# Nanobody variants against the chemotaxis methyltransferase CheR

The target is chemotaxis protein methyltransferase CheR from Archangiaceae.

Target sequence, possibly a single domain: MENSGTPHRSVLLVEDDPANWLTLSAVLEEAGFTVAVAESLPQAGQLLEGQPRYDAVLMDWSLGDGDARELIPLVRRRVPAAKIVLVSGQGRAAPPVQVDAVFHKGAHVDELLACLERLLSPGRG

Starting nanobody, numbered sequentially along the chain: QLQLVESGGGLVQAGGSMRLSCAASRNIADLVLGWHRQAPGKQRELVAKIHKDTTLYADSVKGRFTISRDNTKNTVYLQMNSLKVEDTAVYYCAAKNKLEYPTYWGQGTQVTVSS

Computed backbone of the complex, before any changes:
């Protein structure tokens, strides 16, 4: 009853490793998010061009077919309200790009959920 | 639209085994498939997921349950071994295209584990 009246928050997860995206999507779905998964830059581009409404885009920094930085301008243009969370490997320097948060691989998944709740909550203040 | 029909539920003694099946109305090869369960008074919880050859299990069933699929029959299975009373629940088959939002759900099948 209550769940049917609550707005679903939507996430685009850009991740090419099936074990990683299956796990992350399950965690996000259990926390109440609706998740779409893109395994490549072309798939992510297609979803973003198709008039999506995402509240957040989680992108792995290093995809097998390139660099997720190529998507940031597209997300900002197509879904300007979406929060961008960069999923980064341990010890890598942050690139000179504008993202809303960085989640480091190796951190607990509860930290990712807390990050999303902070970014998507309207009452910061 | 995708339709899912579960079968195989029923009554089983603790320590026993049971196999659930879920027949899909169309091709499942690229779908994310899963089993969820809901015990009385509790929230629906994930039991297992599969996409192609990659699987994920809830900690409470790992080592006892096995998700599998037969793409030629458009059917996903849940083999449940070493069943416990706490596995008693309605089990739901779930499917989605990873590029799309809506999850399709079956009607559910009751599994009751008696001591």
């Amino acid at each position: 009853m209550e769940n049917s009246g609550t707005p679903h928050r939507s996430v685009l997860l850009v991740e090419d490793d099936p074990a990683n995206w299956l796990t992350l999507s399950a965690v996000l779905e259990e926390a109440g998010f609706t998740v779409a998964v893109a395994e490549s830059l072309p798939q992510a581009g297609q979803l973003l061009e198709g008039q999506p409404r995402y509240d957040a885009v989680l992108m792995d920094w290093s995809l097998g077919d390139g660099d997720a930085r190529e998507l940031i301008p597209l997300v900002r243009r197509r879904v300007p309200a979406a929060k961008i969370v960069l999923v980064s490997g341990q010890g890598r320097a942050a690139p000179p790009v504008q993202v809303d948060a960085v989640f480091h691989k190796g951190a607990h998944v509860d930290e990712l959920l807390a990050c999303l709740e902070r970014l998507l909550s309207p009452g910061r203040g | 639209q995708l339709q899912l029909v579960e079968s195989g539920g029923g009554l089983v003694q603790a320590g026993g085994s049971m196999r659930l099946s879920c027949a899909a109305s169309r091709n499942i090869a690229d779908l994310v498939l899963g089993w969820h369960r809901q015990a009385p008074g509790k929230q629906r919880e994930l039991v297992a997921k599969i996409h192609k050859d990659t699987t994920l299990y809830a900690d409470s069933v790992k080592g006892r349950f096995t998700i599998s699929r037969d793409n030629t029959k458009n059917t996903v299975y849940l083999q449940m071994n070493s069943l416990k009373v706490e596995d008693t629940a309605v089990y739901y088959c779930a499917a989605k295209n990873k590029l799309e939002y809506p999850t399709y759900w079956g009607q559910g099948t009751q599994v009751t584990v008696s001591s």

All structures and binding effects described here, however plausible, are computed rather than measured.

## 1. K49N

In the starting nanobody, the initial baseline, CDR2 residue K49 touches target L22 and A26 and forms a salt bridge with E29. K49N is predicted to be neutral and is not kept. Asparagine retains only the L22 contact, suggesting that this salt bridge is dispensable.

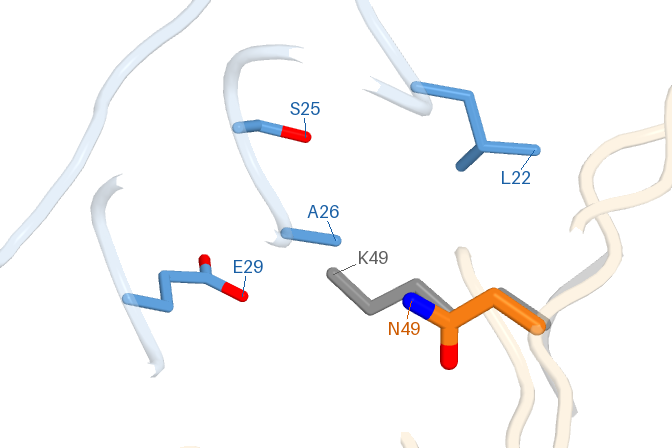
K49N beside target L22, S25, A26 and E29, with the old side chain gray, the new one orange and target residues blue. Throughout, dashed lines are the polar contacts of just the one model drawn; some don't hold up in repeat predictions, and the text doesn't count them.

## 2. K98N/Y101S

In CDR3, K98 lies against target W21, V37 and E39, with a backbone hydrogen bond to V37, a salt bridge to E39 and a hydrogen bond to Q43. Binder Y101 touches target S10, T34 and Y54. K98N/Y101S is expected to reduce affinity. Asparagine keeps the W21 and V37 interactions but loses E39 and Q43, while serine only grazes T34. Either replacement could be responsible.

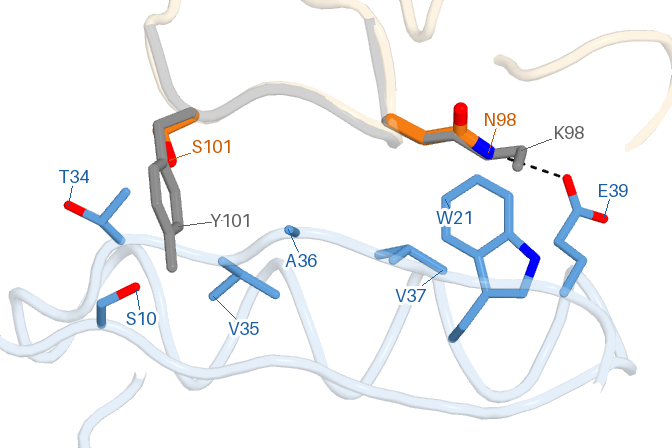
K98N/Y101S with target S10, W21, T34, V37 and E39.

## 3. L56Y

L56Y enlarges a CDR2 residue resting on target L22. The mutant comes out behind in the prediction. Tyrosine also reaches target T23 and A26, but binder K98 loses its hydrogen bond to target Q43. The bulky ring may nudge the nanobody out of register.

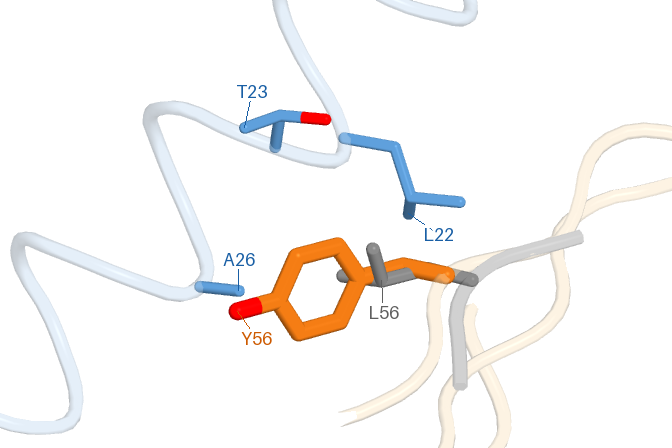
L56Y beside target L22, T23 and A26.

## 4. H51L/K98M

H51L/K98M replaces the CDR2 histidine touching target W21 and the lysine engaging target W21, V37, E39 and Q43. The calculation strongly disfavors the pair, and no reliable binding geometry emerges. Methionine cannot form lysine's salt bridge and leucine lacks histidine's ring, but their effects cannot be separated.

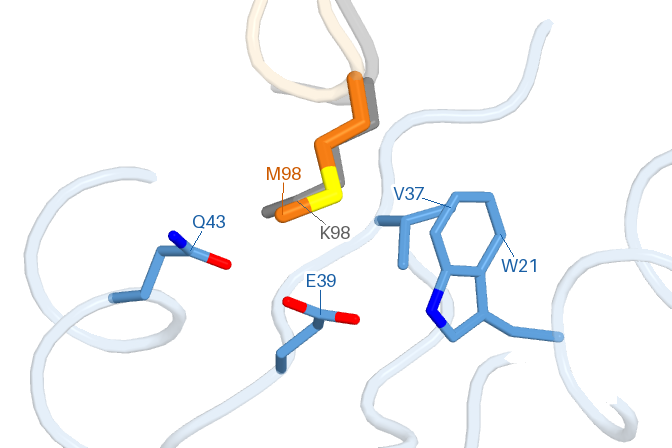
K98M with target W21, V37, E39 and Q43.

## 5. V32R/Y101F

V32R/Y101F alters the CDR1 valine against target W21 and the tyrosine against target S10, T34 and Y54. A large loss of affinity is predicted, and the nanobody cannot be placed with confidence. Crowding a long, charged arginine against the tryptophan seems a likelier cause than removing a hydroxyl, although neither replacement is isolated.

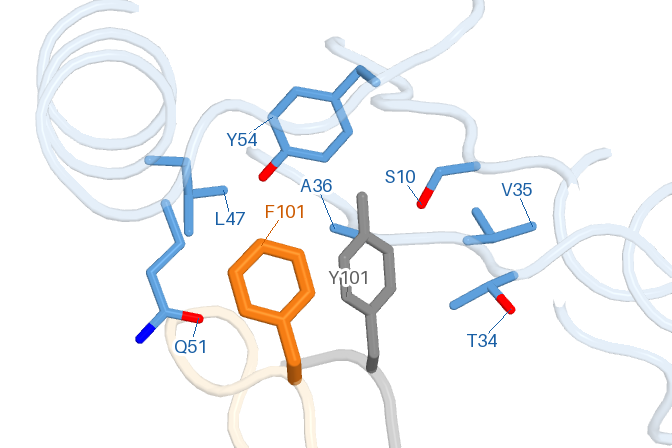
Y101F with target S10, T34, A36 and Y54.

## 6. L56I/Y101L

Binder L56 contacts target L22, and binder Y101 contacts target S10, T34 and Y54. L56I/Y101L comes out level in the prediction, leaving the baseline unchanged. Isoleucine still meets L22, whereas the new leucine finds no lasting partner. Added contacts from binder H51 to target L22 and from binder E100 to target A36 may compensate.

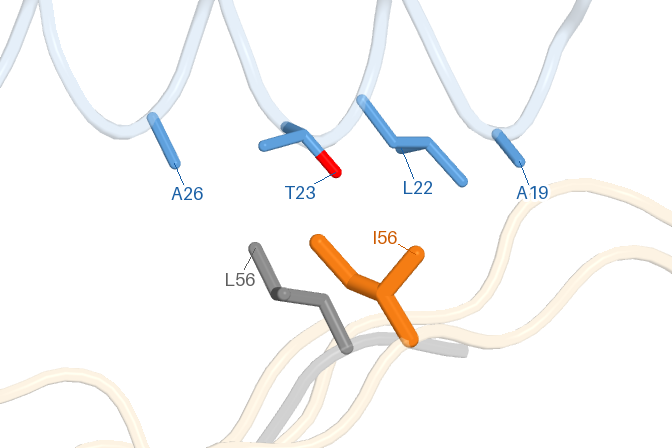
L56I beside target A19, L22, T23 and A26.

## 7. K49R

K49R replaces the lysine that touches target L22 and A26 and pairs with E29. Predicted affinity is essentially unchanged, so lysine stays. Arginine preserves these interactions and adds a hydrogen bond to target S25. As with K49N, polar bonds here appear to matter little, perhaps because water competes for them.

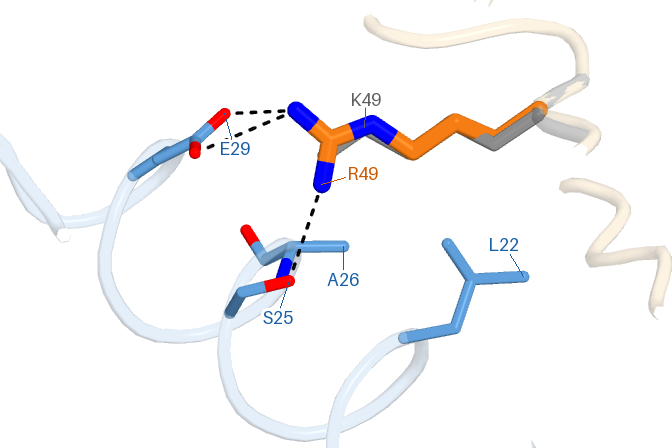
K49R with target L22, S25, A26 and E29.

## 8. K98S

K98S shortens the CDR3 residue spanning target W21, V37, E39 and Q43. This replacement alone is predicted to be strongly deleterious, and no dependable complex results. Serine is presumably too small to supply either the packing of lysine's hydrocarbon stem or the reach of its charged tip.

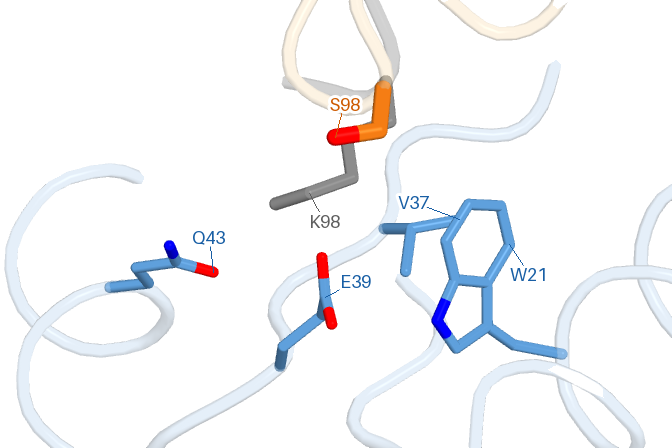
K98S with target W21, V37, E39 and Q43.

## 9. H51Y/Y101T

H51Y/Y101T changes the histidine on target W21 and the tyrosine on target S10, T34 and Y54. The mutant is expected to enhance affinity and becomes the baseline. Binder Y51 covers both target W21 and L22, while the threonine makes no persistent contact and binder K96 loses its salt bridge to target E29. Broader aromatic packing on the helix plausibly outweighs these losses, though the gain belongs to the pair.

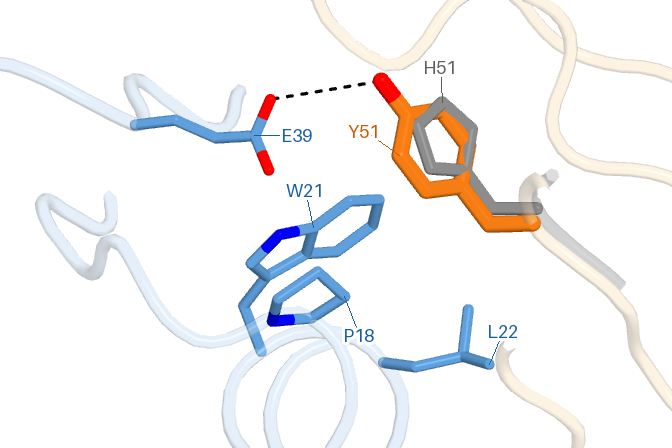
H51Y with target P18, W21, L22 and E39.

## 10. Y51W/K52R

Y51W/K52R replaces the tyrosine on target W21 and L22 and a CDR2 neighbor with no stable target contact. The calculation shows no clear preference, and neither replacement is kept. Tryptophan additionally reaches target P18, while arginine remains unengaged. Tyrosine may already provide most of the useful packing.

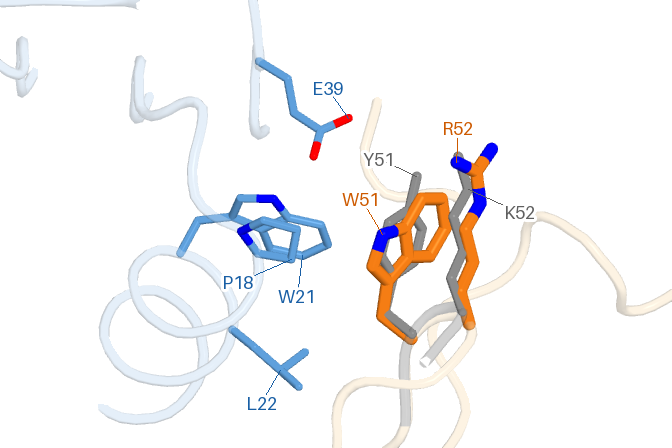
Y51W/K52R with target P18, W21, L22 and E39.

## 11. E100V

In the current baseline, CDR3 residue E100 hydrogen-bonds to target S10 and touches A36. E100V is predicted to be neutral and is not adopted. Valine holds neither contact; meanwhile, binder L99 gains target L47 and binder L56 loses target L22. The glutamate's interactions appear to offer little net benefit.

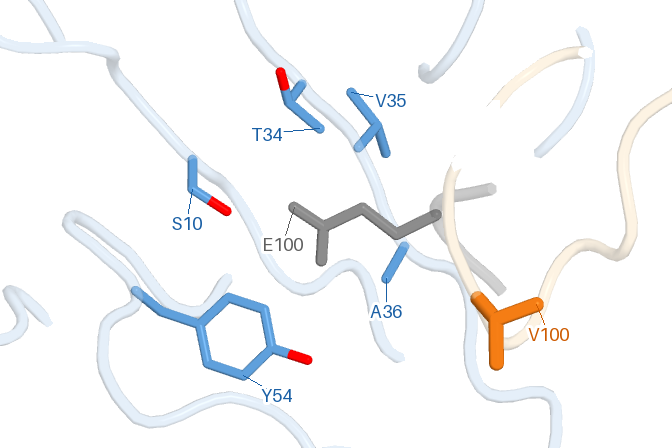
E100V near target S10, T34, V35, A36 and Y54.

## 12. K98H/E100F

K98H/E100F replaces the lysine engaging target W21, V37, E39 and Q43 and the glutamate at target S10 and A36. The mutant falls far behind in the prediction, with no trustworthy placement. Histidine is shorter than lysine and mostly uncharged, so it probably substitutes poorly, although phenylalanine may also contribute.

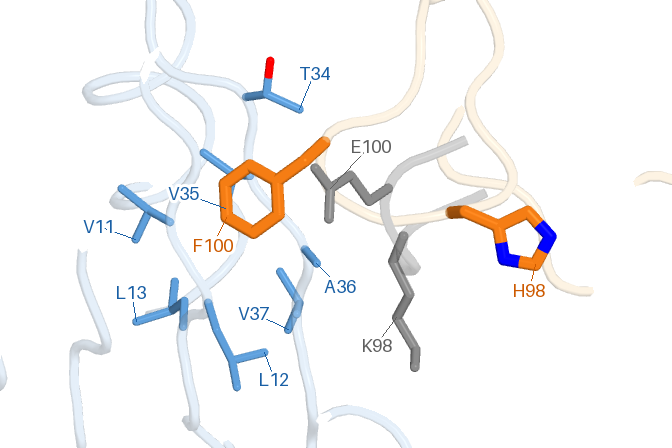
K98H/E100F laid onto the baseline pose, with target V11 to L13 and T34 to V37.

## 13. L56D/L99N

L56D/L99N puts polar groups in place of leucines touching target L22 and Q43, respectively. Expected affinity changes little, and the baseline stands. Aspartate keeps L22 and hydrogen-bonds to target T23, while asparagine moves to target L47. Binder L46 now touches target E30 and binder K49 bonds to target S25, possibly offsetting the lost bond from binder K98 to target Q43.

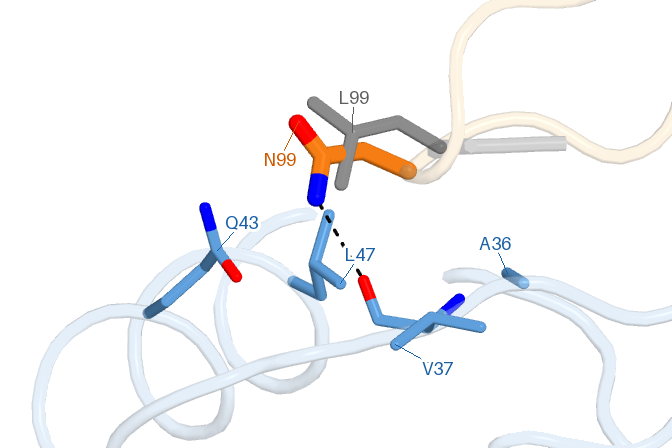
L99N with target A36, V37, Q43 and L47.

## 14. K98V

K98V places a short, branched side chain where lysine meets target W21, V37, E39 and Q43. It is heavily disfavored by the calculation. The nanobody shifts, bringing valine against target G106 and separating binder L99 from target Q43. This supports a role for the lysine in anchoring CDR3.

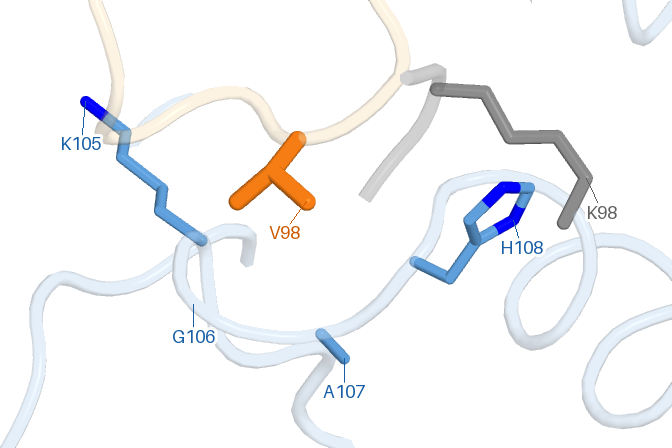
K98V with the old binder laid onto the new pose, near target K105, G106, A107 and H108.

## 15. P102G

P102G replaces a CDR3 proline that has no consistent contact with the target. It is predicted to be beneficial and is carried forward. Glycine makes no lasting contact either, so direct interactions do not explain the gain. A freer backbone may let neighboring residues settle more favorably.

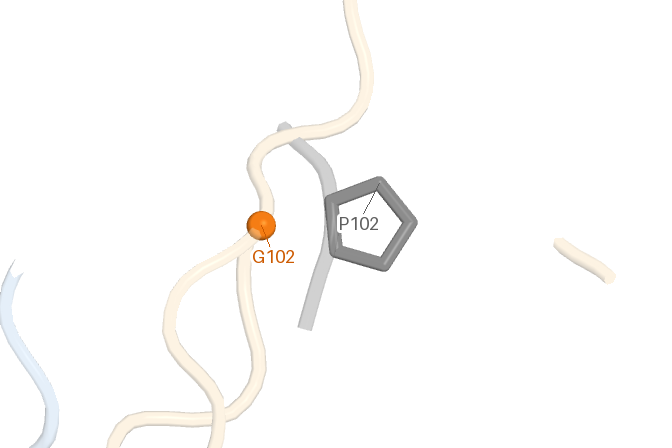
P102G, with no target residue close enough to be drawn.

## 16. K49T/Y51P

Binder K49 now touches target L22 and pairs with E29, while binder Y51 rests on target P18 and W21. K49T/Y51P is expected to reduce affinity sharply, and its binding mode is unresolved. Given the tolerance seen at position 49, proline is the likelier cause: it removes the aromatic ring and may distort CDR2. A contribution from threonine remains possible.

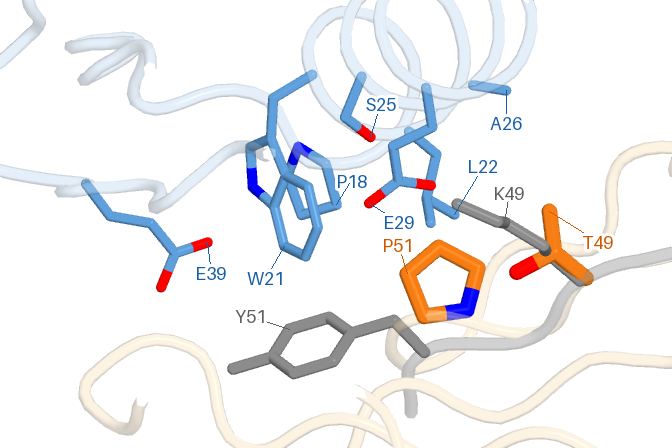
K49T/Y51P laid onto the baseline pose, with target P18, W21, L22 and E29.

## 17. K49N/T54I

K49N/T54I changes the lysine at target L22 and E29 and the CDR2 threonine on target P18 and A19. The prediction puts the mutant about even with the baseline, which is retained. Asparagine again keeps L22 without the salt bridge, and isoleucine touches the same residues as threonine. Extra hydrophobicity at position 54 seems to add little.

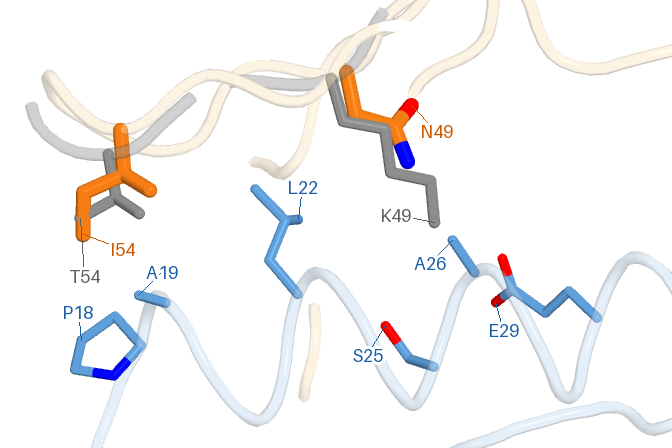
K49N/T54I with target P18, A19, L22 and E29.

## 18. L99V/T101L

In this baseline, binder L99 touches target Q43, and binder T101 lies on target T34 and A36. L99V/T101L comes out ahead in the prediction and is adopted. Valine meets target Q43 and L47, while leucine spreads across target strand residues S10, T34, V35 and A36. Either gain in packing could account for the result. Leucine at 101 found no stable partner in mutant 6, so its fit probably depends on the surrounding replacements, perhaps P102G.

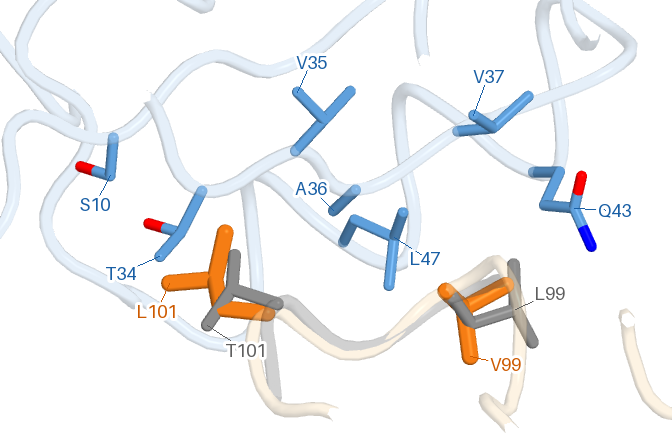
L99V/T101L with target S10, T34, V35, A36, Q43 and L47.

## The resulting design and the target's preferences

The best design overall carries H51Y/L99V/Y101L/P102G relative to the start. It comes out far ahead of the starting nanobody in the prediction, with a confidently modelled interface.

Final sequence: QLQLVESGGGLVQAGGSMRLSCAASRNIADLVLGWHRQAPGKQRELVAKIYKDTTLYADSVKGRFTISRDNTKNTVYLQMNSLKVEDTAVYYCAAKNKVELGTYWGQGTQVTVSS

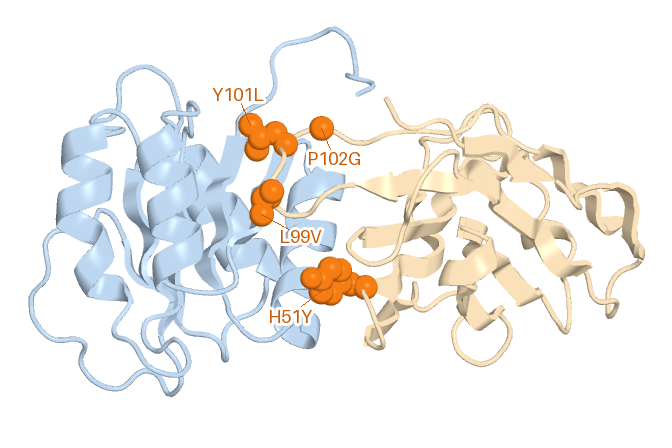
The final complex, with the target pale blue, the binder pale orange and side chains differing from the start as orange spheres.

The predictions favor a binder anchored by lysine at 98, which packs along target W21, pairs its backbone with V37 and reaches E39 and Q43 with its charged tip. Every mutant lacking this lysine is disfavored. Nearby, binder K96 hydrogen-bonds to the backbone of target V35. The preferred CDR3 combines aliphatic residues at 99 and 101, facing target L47 and the T34 to A36 strand respectively, with a flexible glycine at 102.

Against the target helix bearing W21 and L22, the calculations favor designs with a small hydrophobic residue at binder position 32 and an aromatic one, tyrosine or tryptophan, at 51. Binder positions 49, 54 and 100 are more permissive, and 56 accommodates moderately sized side chains.

The predictions argue against replacing binder K98 or putting tyrosine at 56 and, less certainly because they occur only in pairs, against arginine at 32 and proline at 51. Extra contacts alone do not reliably improve predicted affinity.